The binder covered a largely helical surface of its target, a carrier domain-containing protein from Bacteroidota. Aliphatic and aromatic side chains made up much of this surface, with acidic residues and lysines among them. The binder was a three-helix minibinder of 66 residues.

Target sequence: MDTLNRLRELLMPVLGITSIDEIKPDSALVKDLGAESIDFVEILYLIETEMGVKIKIQEIAMTEYSSDGSNLQNGKITGEIAEKLNRDFNTSRFCEGMTVKELFESFTVMDFATIIDKKRNSH

Starting binder sequence: NPPSMLDIIVVDFLIWVKEDGEEKDGGNPIAKRIIAKIEEMLEEGSNDDENLRQLLDIVNEKKASQ

Co-folded model of the target and the binder:
């Protein structure tokens, strides 16, 4: 089963969705499917435990290269970050000045699947 | 190995969860515990299985209280 379809199945109980057809690849978890920010904690946990992708924050949290990790109060991505995100997610949706809140509220099921596949393939 | 985009996004997710909780529910005692746990994880630079599980337990407690 590919990453996208496995993720769609995992999201159903997290979001309380009973028809998989409601969870489309371009569905935004928050904006379209009603996820709250704290639901992302459960999603990260399920990705680790059900899909075998280990996610580590220590390397990012300790580097100045964590882009606007320290810029949370300003909450806006830079043009450099927007370009990197667009390249990595094969899209043009991300732009300079987009807030972190806007970014995560628009984050799609496909975006998560892309992250998971990139992490799996980086080994 | 340098951090992947996934690693960058995970840090930003946790920071976003913390900031959203402070804005929407900062007076809630369970929300304060979620925020404090995220701050601890970011300060240590760790999301090992125990830390992530502990964070999820607090989140589930908050959901059950609603």

At the start, binder helix 1 lay against target residues including F40, I55, I57, F104 and I115, while helix 3 covered the target's I38, V41, L44 and Y45. Each variant was made from the working design, the best ranked up to that point, and compared with it. All structures and binding outcomes here were computed, not measured.

## Variant 1: D49P

Computationally, the binder carrying D49P bound more favorably than the starting design. In helix 3, D49 had formed a salt bridge with target K54 but also sat near the like charge of target E48. Proline only grazed E48, so relief from repulsion may have outweighed the lost bridge. D49P was carried forward.

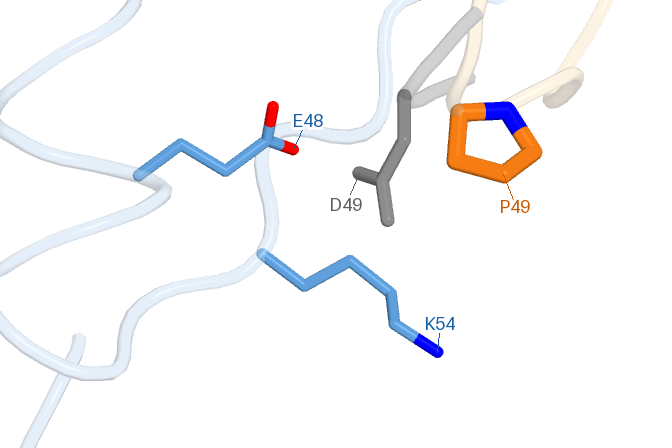
D49P beside target E48 and K54, with the old side chain in gray, the new one in orange and target residues in blue. In every panel, a dashed line is a polar contact in that particular model; the text follows the consensus of the predictions, so the two can differ.

## Variant 2: S4D and F13W

The binder was altered by S4D and F13W, and its predicted grip loosened sharply. Loop residue S4 had only brushed target I60 and K119, whereas F13 in helix 1 had rested on target F40, L44 and F104. The variant could not be placed reliably. Tryptophan may have been too bulky, though its effect could not be separated from that of S4D. Neither was kept.

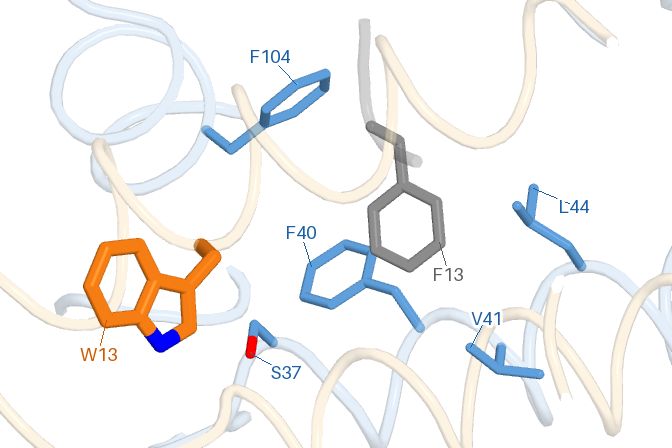
F13W laid onto the earlier design's pose, near target F40, L44 and F104.

## Variant 3: S4E, L6Y and D7W

Once S4E, L6Y and D7W were made, the modelled interaction was severely undermined, leaving no dependable binding arrangement. S4 had made little contact, but L6 had nestled against target V53, I115 and K119. D7 had formed a salt bridge with that lysine and a hydrogen bond to the backbone of target K56. Large rings could have crowded this end of helix 1 while removing those polar links. The set was dropped.

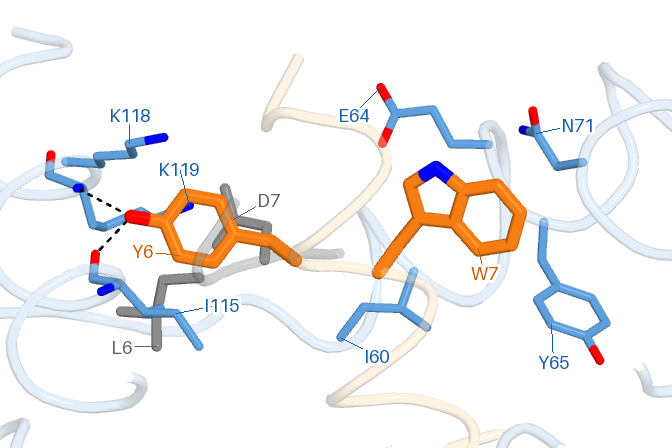
L6Y and D7W, with target residues including I60, I115 and K119.

## Variant 4: D12L and N47M

With D12L and N47M, computed binding compared favorably with the working design. At binder position 12, leucine gave up a hydrogen bond to target N71 but stayed against L72, V100 and F104, nonpolar neighbors that should suit it better than they suited a carboxylate. In the binder's loop, N47 had hydrogen-bonded to the backbone of target Q58, whereas methionine reached target L44, I55 and I57. Either move toward hydrophobic contact could have helped, and both were retained.

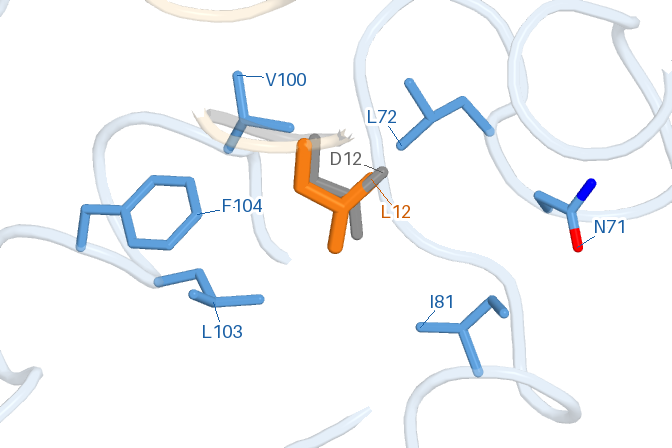
D12L among target N71, L72, V100 and F104.

## Variant 5: F13Y, I15F and R53K

Introducing F13Y, I15F and R53K greatly loosened the binder's predicted hold, and its position became uncertain. F13 had occupied a hydrophobic patch formed by target F40, L44, F104, F107 and F112, where a tyrosine hydroxyl might be hard to accommodate. I15 had touched target L72 and R53 had hydrogen-bonded to target Y45, so those substitutions could also have contributed. The working design stayed as it was.

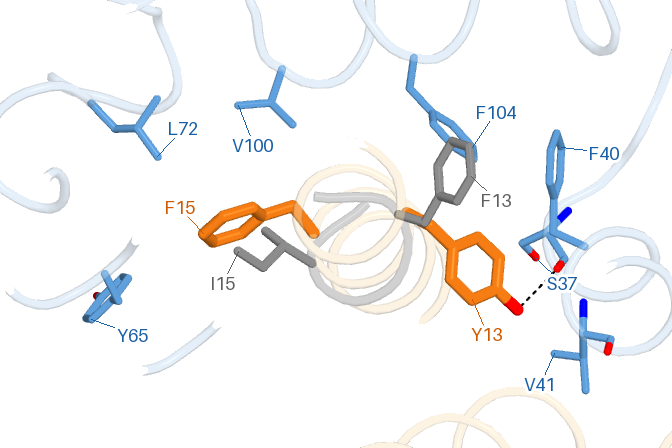
F13Y and I15F, with target F40, Y65, L72 and F104.

## Variant 6: F13A

Once F13A was made, the predicted interaction was strengthened. Of the target residues that the ring had touched, alanine retained only F104. Elsewhere on helix 1, binder I8, V11 and I15 gained contacts with target I81, A61 and E64, respectively, although a few other contacts lapsed. A smaller side chain may have let the helix settle better, which would also fit the poor showing of the variants containing tryptophan or tyrosine here. F13A joined the working design.

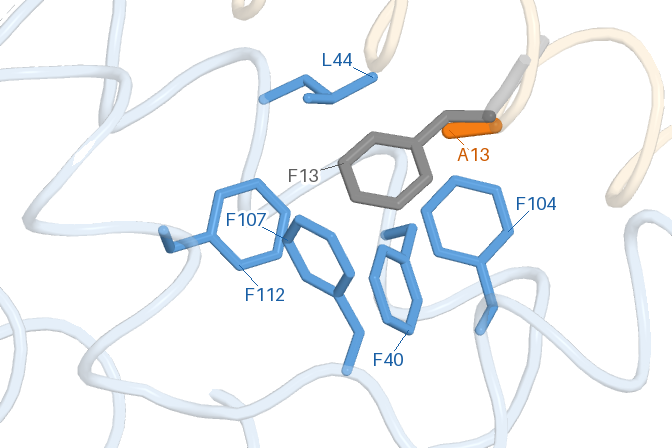
F13A with target F40, L44, F104, F107 and F112.

## Variant 7: L42A

In the calculations, the binder carrying L42A bound less favorably than the working design. From helix 2, leucine had reached target A61 and Y65, while alanine scarcely met target M62. Binder K18 and E39 also lost contact with Y65, suggesting that the leucine helped hold this patch together. L42 was left in place.

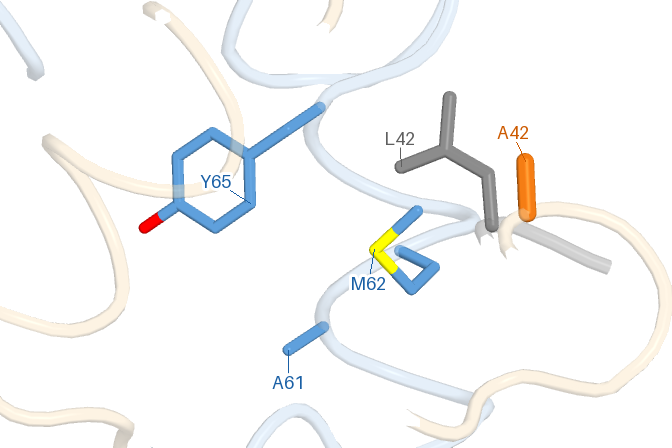
L42A beside target A61, M62 and Y65.

## Variant 8: M5T and M47A

The binder was altered by M5T and M47A, which left its modelled grip far weaker. M5 in helix 1 had lain against target I81, K84, L85 and I115, and M47 against target L44, I55 and I57. Shortening both presumably cost hydrophobic contact, but there was no trustworthy complex in which to check. This variant was set aside.

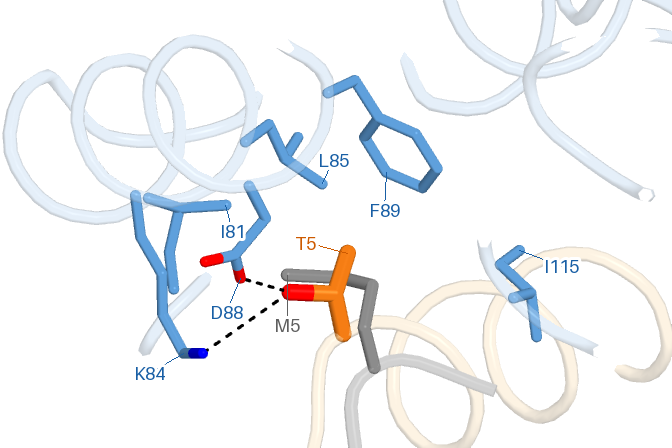
M5T with target I81, K84, L85 and I115.

## Variant 9: M5T, M47A and K62Y

When M5T, M47A and K62Y were made together, the computed interaction was strengthened. T5 hydrogen-bonded to target D88 and touched F89 and I115, while A47 retained only target I57. In helix 3, K62 had lacked a steady partner, but tyrosine lay against target I38.

Only K62Y distinguished this variant from the previous one, so it made the difference in this background. Its ring may have steadied helix 3, though that contact hardly explained so large a reversal. Whether the other two substitutions helped remained unknown. All three were carried forward.

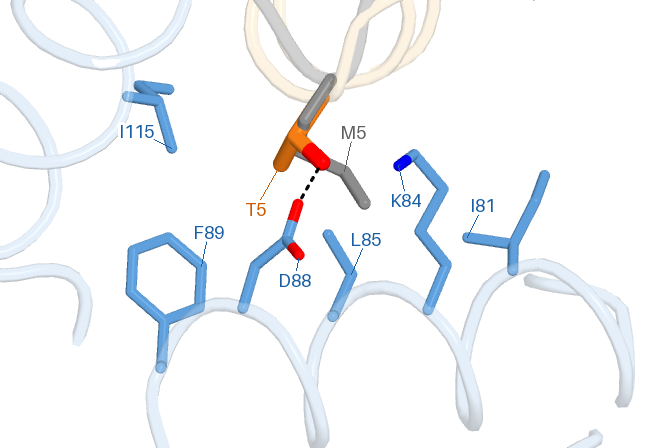
M5T with target D88, F89 and I115.

## Variant 10: D7L

The binder carrying D7L was predicted to bind far less favorably than the working design, and no reliable placement emerged. Leucine is close to aspartate in size, but it could supply neither the salt bridge to target K119 nor a side-chain hydrogen bond to the backbone of target K56. As a lone substitution, it pointed to the importance of these polar links. D7 stayed.

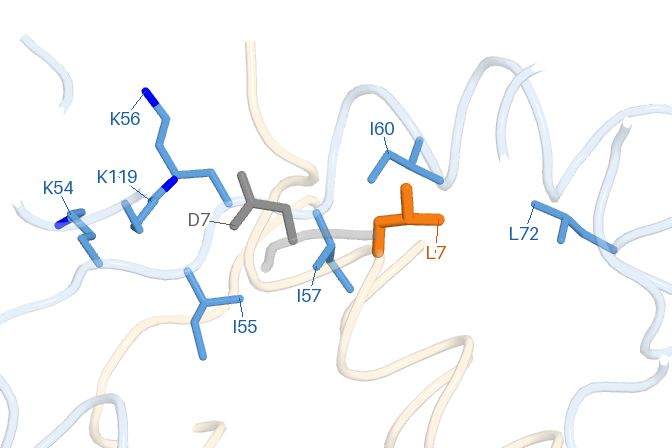
D7L laid onto the earlier design's pose, near target K56 and K119.

## Variant 11: S4W and K18S

S4W and K18S loosened the expected grip greatly and left the binding geometry unresolved. S4 had only skimmed target K84 and K119, as K18 had target Y65. Such slight contacts did not explain the result, although a rigid tryptophan might have lacked room. Both substitutions were discarded.

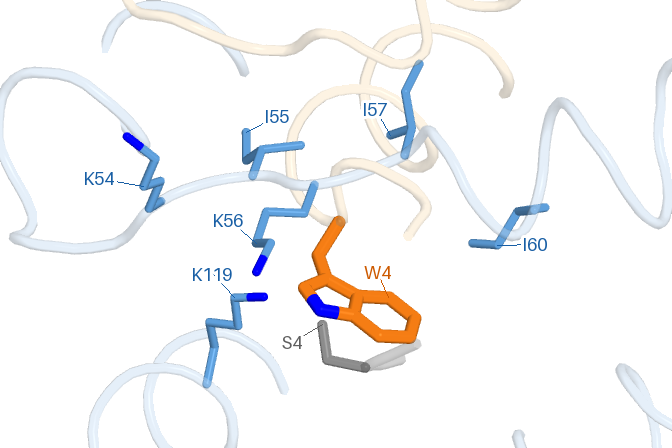
S4W laid onto the earlier design's pose, near target K56, I60 and K119.

## Variant 12: P3N, W16Y and D20Q

Once P3N, W16Y and D20Q were made, the predicted interaction was badly undermined. P3 had rested on target E59 and I60, W16 had spread across a patch including target F40, K101 and F104, and D20 had hydrogen-bonded to target S37. With separate sites changed and no credible pose, the loss could not be assigned to any one substitution. None was kept.

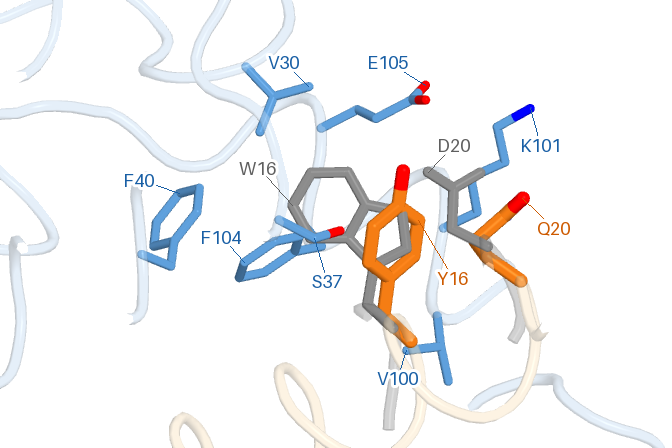
W16Y and D20Q, with target S37, F40, K101 and F104.

## Variant 13: D7A and L12Y

Computationally, the binder carrying D7A and L12Y bound much less favorably than the working design. A7 touched target I60 but lost the aspartate's links to target K56 and K119. Y12 kept target F104 while losing I77 and V100. Removing D7 was a plausible cause, given the D7L result, though the tyrosine may have added to the damage. The pair was dropped.

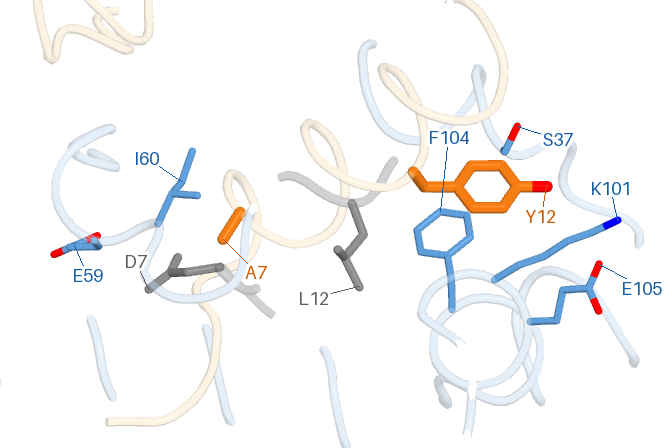
L12Y and D7A near target I60 and F104, with the old binder laid onto the new pose.

## Variant 14: W16Q

The binder was altered by W16Q, and its predicted grip stayed about as it was. Glutamine lost the ring's contacts with target V30, S37, F40 and V100, but remained against K101 and F104 and hydrogen-bonded to the K101 backbone. That bond may have offset the smaller contact surface. Without a clear gain, the working design kept W16.

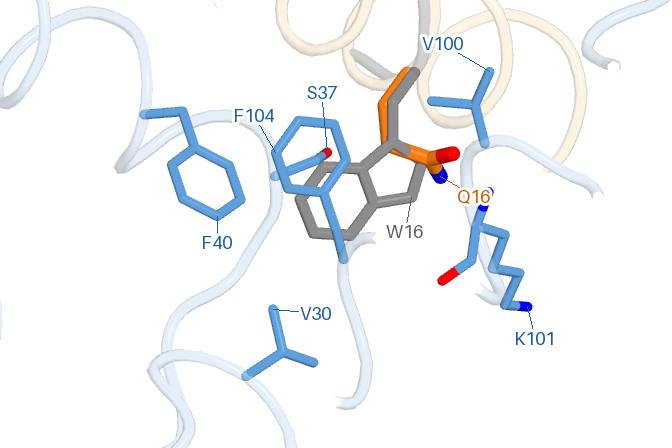
W16Q among target V30, F40, K101 and F104.

## Variant 15: S4R and L14F

With S4R and L14F in place, the modelled interaction was essentially preserved. Both original residues had made only glancing contact. R4 formed a salt bridge with target E59 and a hydrogen bond to the backbone of target K56, and F14 leaned on target I57. However, binder P3 lost target E59 and I60, and binder I8 lost target I81, so gains and losses may have cancelled. Neither substitution was adopted.

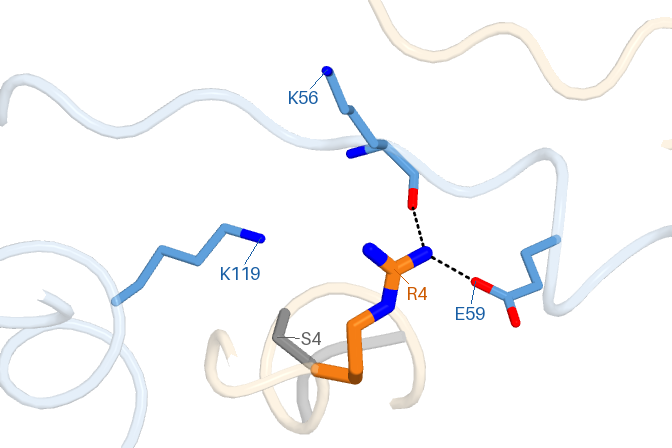
S4R beside target K56, E59 and K119.

## Variant 16: T5D, L14I and E39F

Computed binding with T5D, L14I and E39F compared very unfavorably with the working design, and the complex was poorly defined. T5 had hydrogen-bonded to target D88, which an aspartate might repel. E39F removed the helix 2 carboxylate from a position hydrogen-bonded to target Y65, while L14 had hardly reached target I57. The individual effects were unresolved, and all three were discarded.

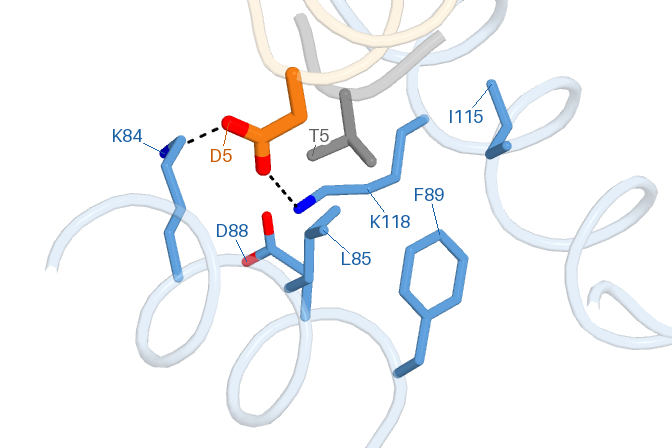
T5D with target D88, F89 and I115.

## Variant 17: L52F

L52F left the binder's expected hold about the same. Leucine and phenylalanine both lay against target L44 and Y45, suggesting that this helix 3 position could accept either hydrophobic shape. The working design retained leucine.

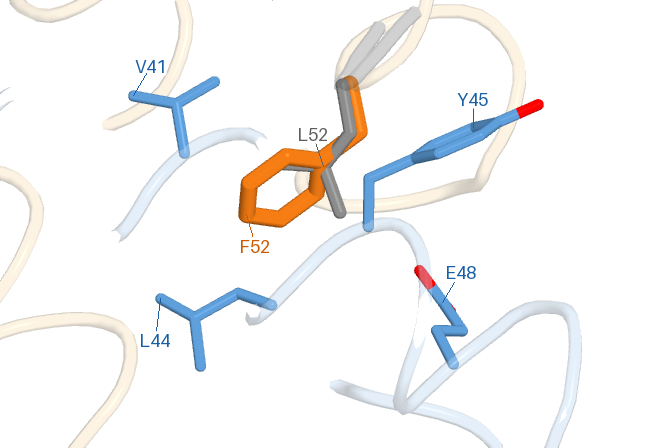
L52F beside target V41, L44, Y45 and E48.

## Variant 18: L6Q

Once L6Q was made, the predicted interaction was undermined. Glutamine still met target I115 and K119 but no longer V53, and neighboring binder T5 lost its contact with I115. A polar amide was probably a poorer match than leucine for this mostly nonpolar site. L6 was retained.

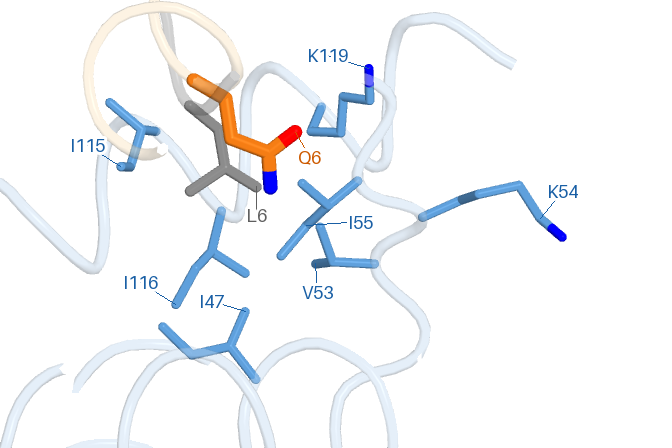
L6Q among target V53, I115 and K119.

## The final design

The best design overall carried M5T, D12L, F13A, N47A (by way of methionine), D49P and K62Y. Its predicted binding was far better than that of the start, and its interface was modelled with confidence.

Final binder sequence: NPPSTLDIIVVLALIWVKEDGEEKDGGNPIAKRIIAKIEEMLEEGSADPENLRQLLDIVNEYKASQ

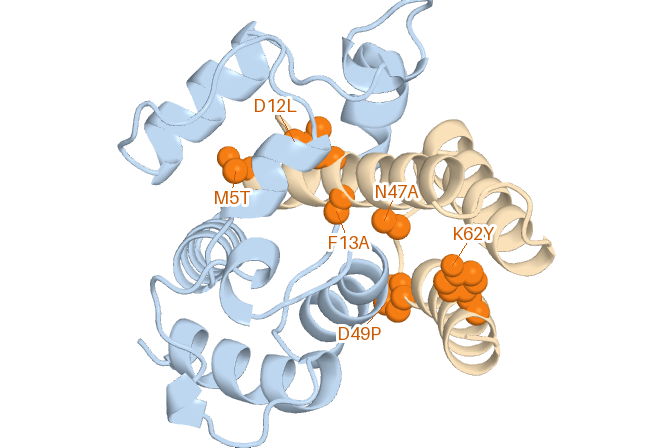
The final complex, with the target in pale blue, the binder in pale orange and side chains that differ from the start as orange spheres.

## What the predictions favored

The predictions favored a mostly hydrophobic face on binder helix 1, with L6 against target V53 and I115, V10 against target L44, I55 and I57, and I9 and L12 around target F104. Position 13 did best with a small side chain, while position 16 accepted tryptophan or glutamine. The clearest polar requirement was binder D7, paired with target K119 and the K56 backbone.

Beyond that helix, leucine was preferred to alanine at binder position 42, next to target Y65. Helix 3 covered target I38, V41 and Y45 with nonpolar side chains, taking leucine or phenylalanine at 52. Proline was favored over aspartate at 49, near target E48, and tyrosine over lysine at 62, at least alongside T5 and A47.

The changes to avoid were removing the carboxylate at binder position 7, making position 6 polar and trimming position 42. Large rings at 13 also looked unfavorable, as did, on the weaker evidence of a combined substitution, an acid at position 5 facing target D88.